# Substitutions in a minibinder against a Nostocales SRPBCC family protein

The target was an SRPBCC family protein from Nostocales.

Target sequence: MITKSIIIQNNINIVFKAFANLDNWQSLLDDVLNVEMLYDDGYHQEFLMTMSRPRGVETIRGFCFFSPNSRIEIFQPKPPSGFKTMTDIWTFEESKEGTRVTVERRFELAASSSNTVEPDRSNAAYEEARLKLSAYLSKDLNVFKSNLEAKSYKAVA

Starting minibinder sequence: MIRLKPEGDFSKVEKYKDLTVLAYYDKDEKELVVIILKGIEYKLFQLDIKDPNAEVEVDEKGNVKIKGDVEVLT

Predicted complex (target, then binder):
């Protein structure tokens, strides 16, 4: 499991809407090439996201479940190559310094990644994947943070 | 009643009474995902289909019935 927490110096409504809007994922993240919304009723979404990764271009499928200004739950039955499933819980809390965004990410390696190794090598494969996913998550969070904190900034001149 | 037969790839949205069902089947991975929406609430089922004649049904209460060799992952 991966847990990350950051503080974004902006209003919780603005921060939540930014992460909930998949157009922002495409526009802000240079490895997101395309997003196709298959279903959206304001509280539930199904999407396809085409991503550029070191291993090549791949398309993932996910479902989002919203509790406005509080939580986004994400389930990826078709996650990136090498993974069987991936689920996120994103929580949003007001703080004195802005909005606290906490991400808990759980994943399973694909059967071909876990079935062929001894327990020690299976643990090493899991830890390597966890570190890589953690780095990607930190990068994505920092891109959103920089964008959201710049938007609250008025240019004088 | 909504009946889902995992015979070929599909992605669909079906409405039944006060339910909305999102269903996605990947024939290569043999994975059926069923999401049952009622208002803002949801139930999610991830199913490995091991039997080509399997059937998955959703009743008006949002209960899932499985016929055939199917492994529930969630």
């Amino acid at each position: 499991m991966i847990t990350k927490s950051i503080i974004i110096q902006n209003n919780i409504n603005i921060v939540f809407k930014a992460f909930a809007n998949l157009d922002n994922w495409q526009s802000l993240l240079d490895d997101v090439l395309n997003v196709e919304m298959l279903y959206d009723d304001g509280y539930h979404q199904e999407f396809l996201m085409t991503m550029s990764r070191p291993r090549g271009v791949e398309t993932i499928r996910g479902f989002c479940f919203f509790s406005p200004n509080s939580r986004i739950e994400i389930f990826q039955p078709k996650p990136p190559s090498g993974f069987k499933t991936m689920t996120d819980i994103w929580t949003f809390e007001e703080s004195k310094e802005g909005t606290r965004v906490t991400v808990e990410r759980r994943f399973e390696l694909a059967a071909s990644s876990s079935n062929t190794v001894e327990p020690d090598r299976s643990n090493a494969a899991y830890e390597e994947a966890r570190l890589k996913l953690s780095a990607y998550l930190s990068k994505d969070l920092n891109v959103f943070k920089s964008n959201l904190e710049a938007k609250s900034y008025k240019a004088v001149a | 009643m909504i009946r889902l037969k995992p015979e070929g790839d599909f992605s669909k949205v079906e409405k039944y009474k006060d339910l909305t069902v999102l269903a996605y089947y990947d024939k290569d991975e043999k994975e059926l995902v069923v999401i049952i929406l009622k208002g803002i609430e949801y139930k999610l089922f991830q199913l490995d289909i091991k039997d080509p004649n399997a059937e998955v049904e959703v009743d008006e209460k949002g209960n899932v019935k499985i016929k055939g060799d199917v492994e529930v992952l969630t």

All structures and effects on binding described here were predicted by computer rather than measured.

## 1. I40A and D48Y

Binder Ile40, in a loop, packed against target Tyr43 and hydrogen-bonded through its backbone to target His44. Binder Asp48 had no stable contact. The mutant ranked far worse than the starting design, which remained the current lead. It could not be placed reliably on the target, so neither substitution could be singled out.

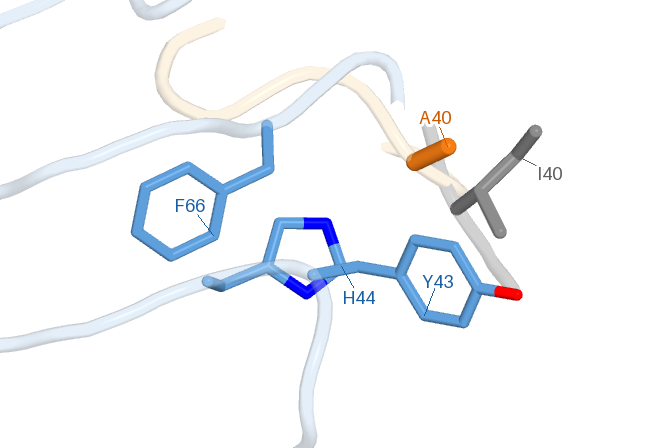
I40A laid onto the earlier pose, with the old side chain gray, the new one orange, and target Tyr43, His44 and Phe66 blue. Dashes in these pictures mark polar contacts in a single prediction; the text counts only contacts that most of the models share.

## 2. L22I and L37M

Binder Leu22, on strand 3, touched target Tyr39 and Phe63, while Leu37, on strand 4, touched target Tyr39 and His44. Predicted binding was reduced. Both replacements kept those partners, but the backbone hydrogen bond to His44 moved from binder Ile40 to Gly39. The altered side-chain shapes may have disturbed the adjoining loop.

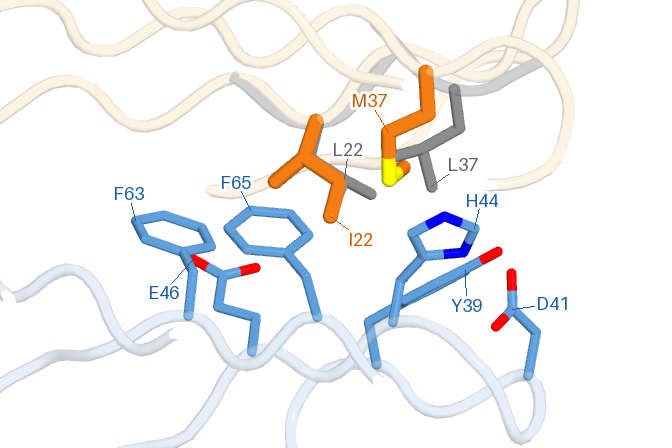
L22I and L37M with target Tyr39, His44, Phe63 and nearby residues.

## 3. E31R and V33T

On binder strand 4, Glu31 grazed target Pro77, and Val33 lay against target Phe63, Phe75 and Pro77. The predicted effect was positive, and this mutant became the current lead. Arg31 only brushed target Lys84, while Thr33 retained Phe63 and Pro77. Threonine resembles valine in shape but carries a hydroxyl, which might suit the edge of a hydrophobic patch, although its contribution was not isolated.

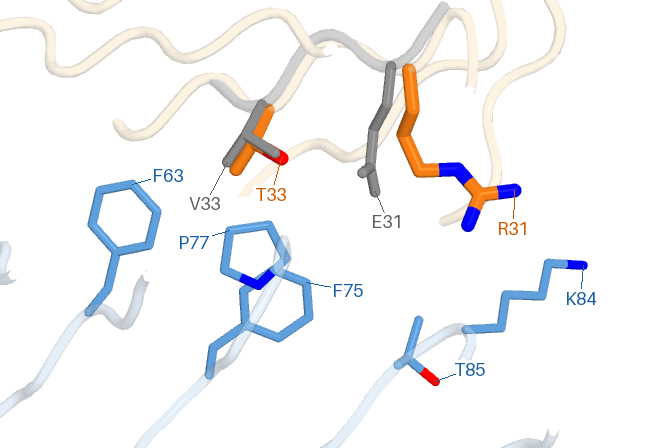
E31R and V33T with target Phe63, Phe75, Pro77, Lys84 and Thr85.

## 4. Y24R and T33V

Binder Tyr24, on strand 3, rested against target Arg61, Pro77 and Lys78, and Thr33 against target Phe63 and Pro77. This mutant ranked worse. Arg24 formed a salt bridge with target Glu46, Val33 kept only Pro77, and binder Ser11 lost its hydrogen bond to Arg61. The new charge pair may have been poor compensation for the broad aromatic ring.

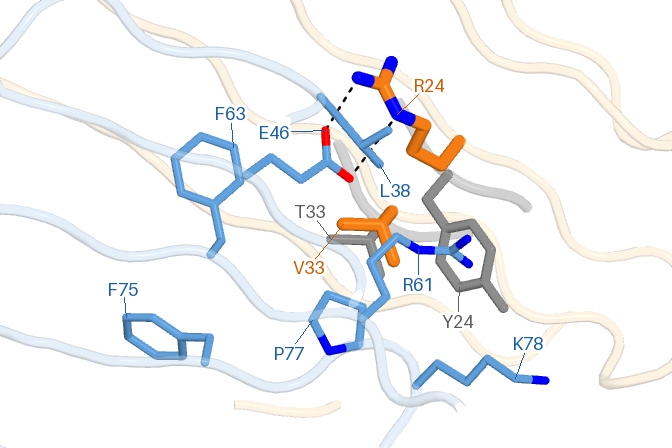
Y24R and T33V with target Glu46, Arg61, Phe63, Pro77 and nearby residues.

## 5. I40K

Ile40 linked the binder's loop to target Tyr43 and His44. With lysine there, predicted affinity was higher, and the mutant took over as the current lead. Lys40 preserved the contacts, binder Glu41 added a backbone hydrogen bond to His44, and binder Asp26 packed against target Lys78. Lysine probably suited the site because its hydrocarbon stem can lie on a ring while its charged tip stays in water.

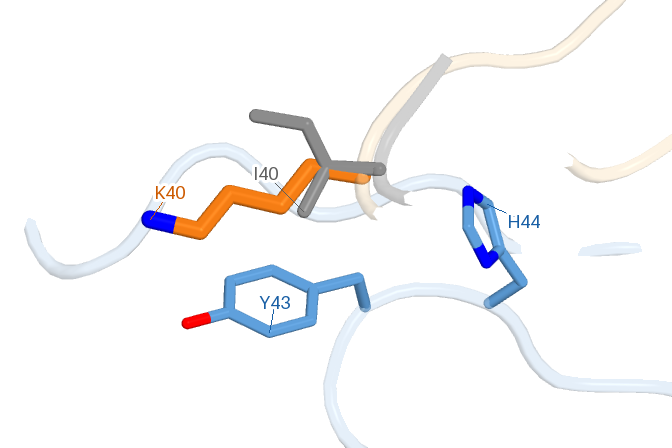
I40K with target Tyr43 and His44.

## 6. L22V and G39A

Binder Leu22 spanned target Tyr39 and Phe63, and the binder's loop residue Gly39 lightly touched target His44. Predicted binding was greatly reduced. Ala39 still made little contact, while Val22 reached Phe63 but not Tyr39. Valine may have been too short, or the loop may have needed glycine's backbone freedom.

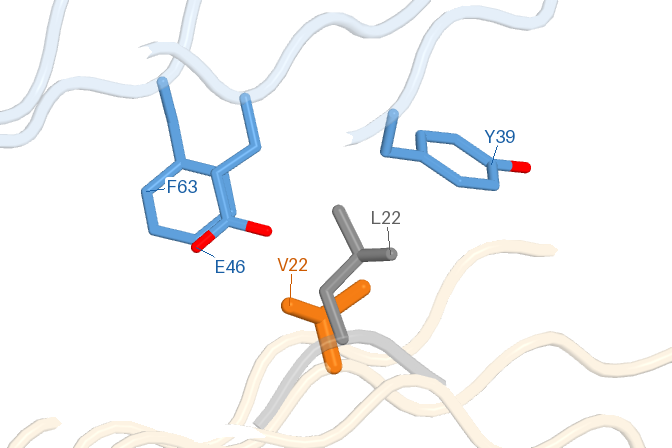
L22V with target Tyr39, Glu46 and Phe63.

## 7. D26N and L44E

Binder Asp26 formed a salt bridge with target Lys78, and Leu44, on strand 5, sat against target Phe65 and Phe75. The predicted effect was strongly negative, and no dependable binding geometry emerged. Asparagine cannot form a salt bridge, and placing glutamate against hydrophobic rings costs it its hydration. Either could have been responsible.

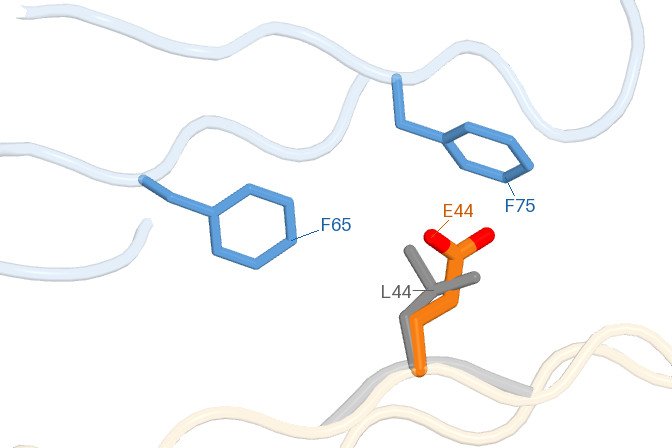
L44E laid onto the earlier pose, with target Phe65 and Phe75.

## 8. T33N and Y42F

Binder Thr33 contacted target Pro77. Tyr42, on binder strand 5, packed against target Phe65 and hydrogen-bonded to target Glu73. The mutant ranked far worse. Asn33 and Phe42 kept the packing, but the bond to Glu73 disappeared with the hydroxyl, and binder Leu44 lost Phe65. The missing bond was a plausible cause, though asparagine is also less suited to a strand than threonine.

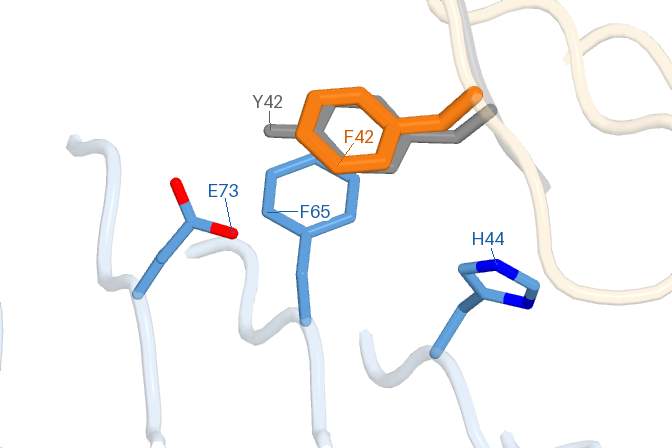
Y42F with target His44, Phe65 and Glu73.

## 9. T33V and I35V

Along binder strand 4, Thr33 met target Pro77, and Ile35 covered target Phe63 and Phe65. Predicted affinity was lower. Val35 kept its partners, and Val33 even added Phe63 and target Phe75. However, binder Gln46 lost its hydrogen bond to the Pro77 backbone, and binder Arg31 came close to the similarly charged target Lys84. These polar costs may have outweighed the extra packing.

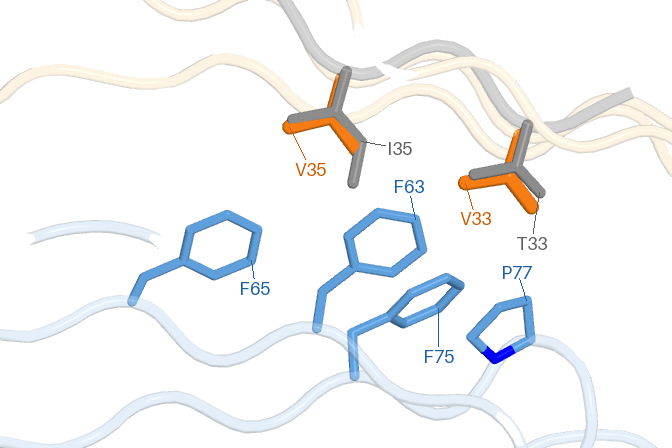
T33V and I35V with target Phe63, Phe65, Phe75 and Pro77.

## 10. I35F and K40V

Binder Ile35 lay on target Phe63 and Phe65, while Lys40 engaged target Tyr43 and His44. Predicted binding fell sharply. Val40 retained the loop contacts, but Phe35 exchanged Phe65 for His44, and binder Leu44 also lost Phe65. A bulky ring may have crowded this aromatic surface, although giving up the favorable lysine probably mattered too.

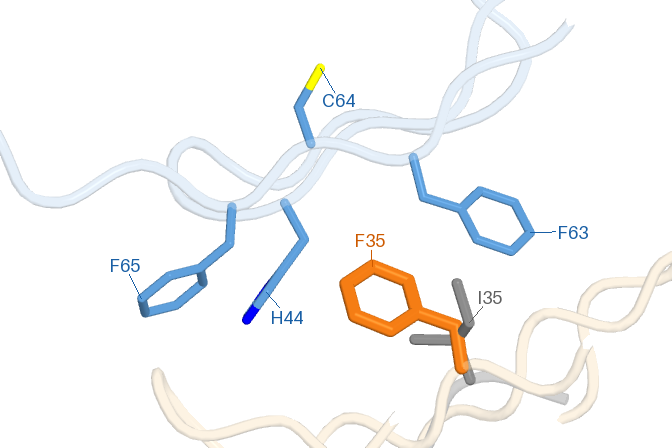
I35F with target His44, Phe63, Cys64 and Phe65.

## 11. K30R

Lys30, on binder strand 4, made no lasting contact with the target. Predicted binding was essentially unchanged, and the mutant was not retained. Arg30 likewise stayed clear of the interface and conserved the positive charge.

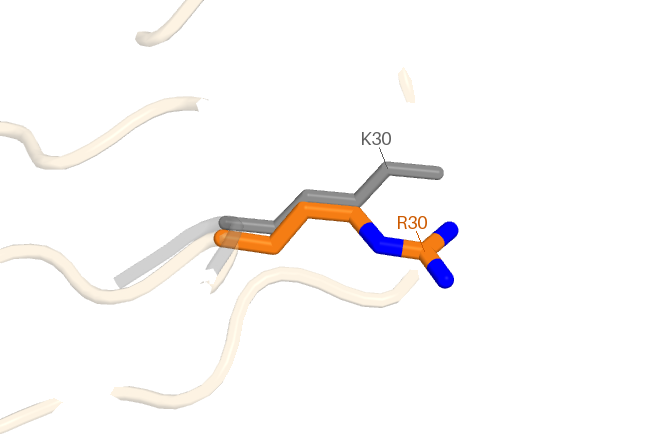
K30R, with no target residue close enough to be drawn.

## 12. I35M and Y42I

Binder Ile35 touched target Phe63 and Phe65, and Tyr42 joined target Phe65 and Glu73. The predicted effect was large and negative. Met35 kept its partners, and Ile42 packed against Phe65 and target His44 but could not hydrogen-bond to Glu73. Binder Lys40 also lost its hold on target Tyr43 and His44. As in mutant 8, removal of the tyrosine hydroxyl was a likely, though unisolated, factor.

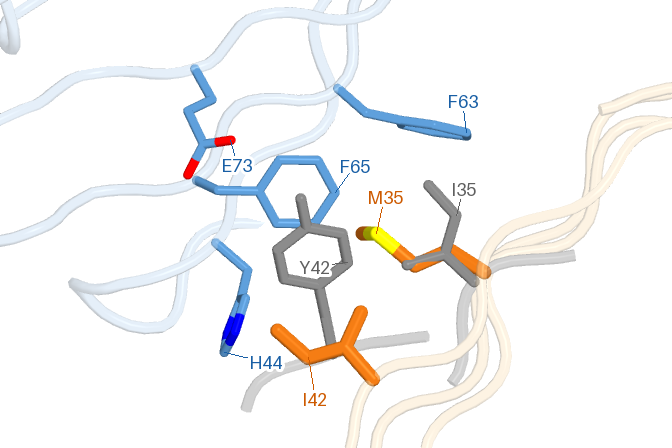
I35M and Y42I with target His44, Phe63, Phe65 and Glu73.

## 13. R31F

In the current lead, binder Arg31 had no consistent target partner. The mutant ranked about the same and was set aside. Phe31 found no partner either. This tolerance suggested that the gain in mutant 3 owed more to Thr33, though removal of Glu31 could also have helped.

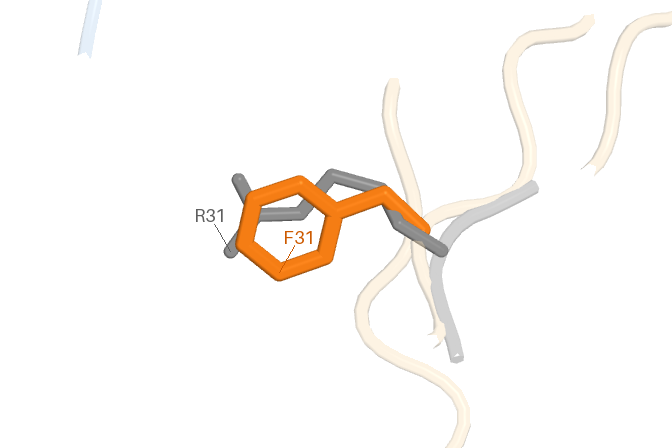
R31F, with no target residue near enough to appear.

## 14. E41Q

Glu41, on binder strand 5, hydrogen-bonded through its backbone to target His44. The predicted effect was neutral, so glutamate stayed. Gln41 made the same bond, as expected for an interaction that did not use the side chain.

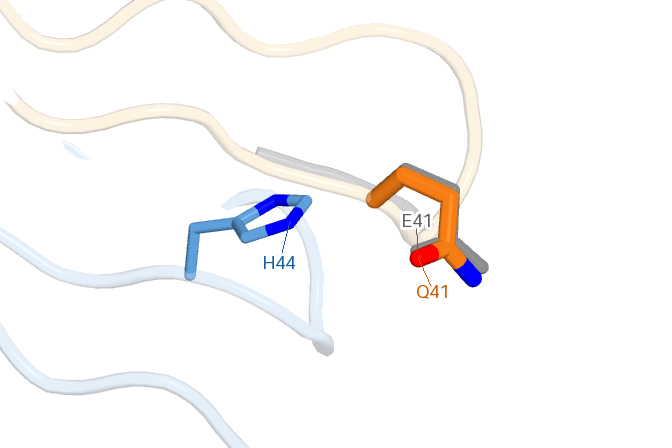
E41Q with target His44.

## 15. Y24K

The ring of binder Tyr24 packed against target Arg61 and Pro77. Predicted affinity was much lower, and the mutant's position on the target was uncertain. Together with mutant 4, this suggested that a flexible, positively charged side chain was a poor replacement for a flat ring beside Arg61.

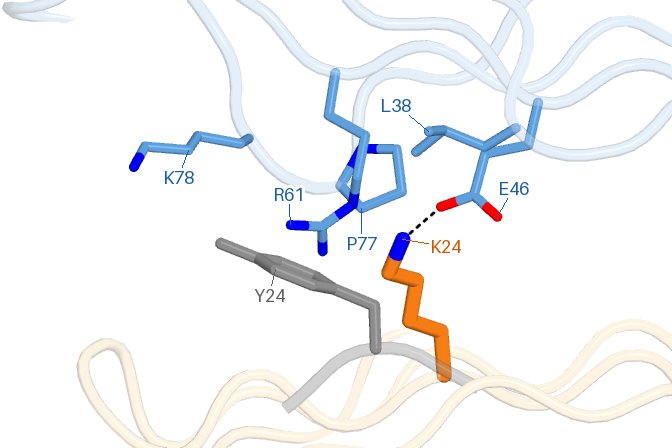
Y24K with target Leu38, Glu46, Arg61, Pro77 and Lys78.

## 16. I35V and L37I

On binder strand 4, Ile35 contacted target Phe63 and Phe65, and Leu37 contacted target Tyr39 and His44. Predicted binding was improved, making this mutant the current lead. Val35 and Ile37 kept the same partners, and binder Glu41 lost its backbone bond to His44, so the contacts did not explain the gain. Compact β-branched residues favor strands and may have fitted better together.

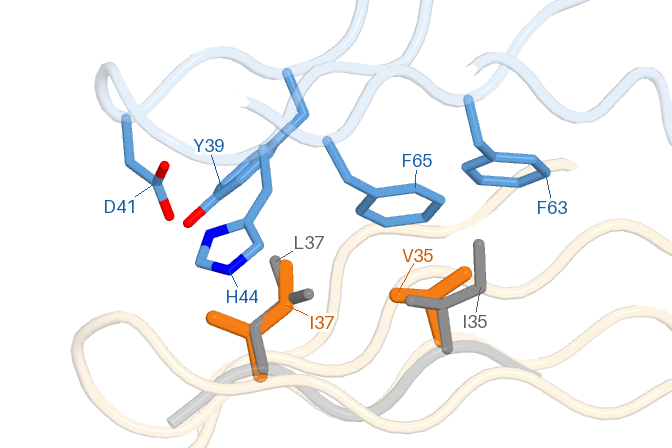
I35V and L37I with target Tyr39, Asp41, His44, Phe63 and Phe65.

## 17. I37V and E41N

Binder Ile37 lay against target Tyr39 and His44, and binder Glu41 only skimmed His44. Predicted affinity hardly moved, and the current lead was kept. Val37 no longer reached Tyr39, while Asn41 made a backbone hydrogen bond to His44. The changes may have offset each other, or both may have been minor.

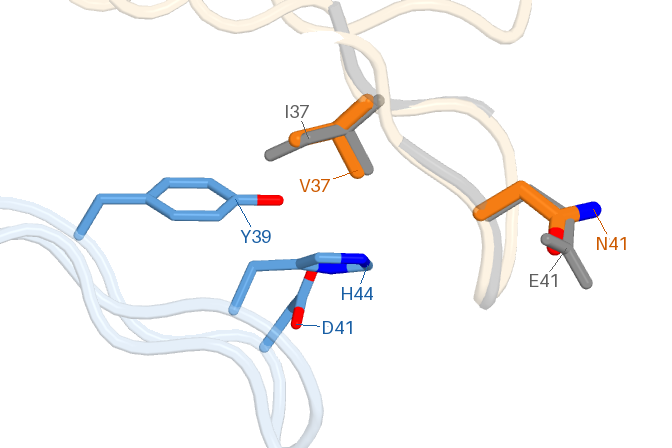
I37V and E41N with target Tyr39, Asp41 and His44.

## 18. I37E

Binder Ile37 presented a hydrophobic surface to target Tyr39 and His44. With glutamate in its place, the mutant ranked far worse. The binder shifted, and Glu37 hydrogen-bonded to His44 and touched target Phe65. Binder Lys15 gained a salt bridge with target Asp41, but binder Thr20 and Leu22 left Tyr39. The charge apparently disrupted packing that new polar bonds could not replace.

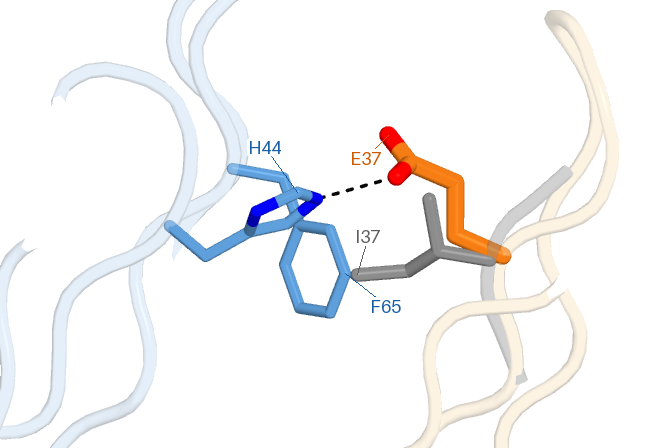
I37E with target His44 and Phe65, the old binder laid onto the new pose.

## 19. T33V and V35I

Binder Thr33 touched target Phe63 and Pro77, and Val35 touched target Phe63 and Phe65. The predicted effect was negative. Ile35 kept its partners, but Val33 traded Pro77 for target Phe75. Binder Gln46 lost its bond to the Pro77 backbone, and binder Asp26 its packing against target Lys78. As in mutant 9, threonine may have been needed to seat this edge of the interface.

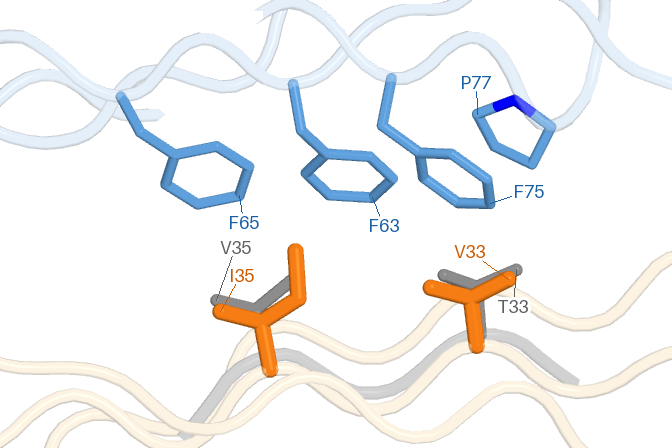
T33V and V35I with target Phe63, Phe65, Phe75 and Pro77.

## What the predictions favored

Mutant 16 was the best design overall. It carried E31R, V33T, I35V, L37I and I40K, ranked far better than the starting design, and had a confidently predicted interface.

Final sequence: MIRLKPEGDFSKVEKYKDLTVLAYYDKDEKRLTVVIIKGKEYKLFQLDIKDPNAEVEVDEKGNVKIKGDVEVLT

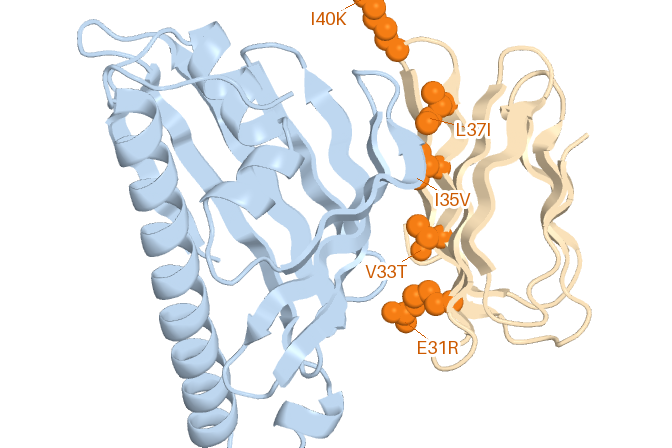
The final complex, with the target pale blue, the binder pale orange, and side chains differing from the start as orange spheres.

The predictions favored moderately sized hydrophobic side chains against target Tyr39, His44, Phe63, Phe65 and Phe75, supplied by binder Leu22, Val35, Ile37 and Leu44. Around this core, they favored an aromatic ring at binder position 24 against target Arg61 and Pro77, and lysine at 40 against target Tyr43. Threonine at binder position 33 and tyrosine at 42, bonded to target Glu73, were also preferred, although both were tested only alongside other substitutions. The salt bridge from binder Asp26 to target Lys78 appeared worth keeping, with the same caveat.

Binder positions 30, 31 and 41 tolerated the changes tried. The clearest things to avoid were lysine at 24 and glutamate at 37. Paired substitutions also argued against a shorter side chain at 22, phenylalanine or methionine at 35, loss of the hydroxyl at 42, and a negative charge at 44.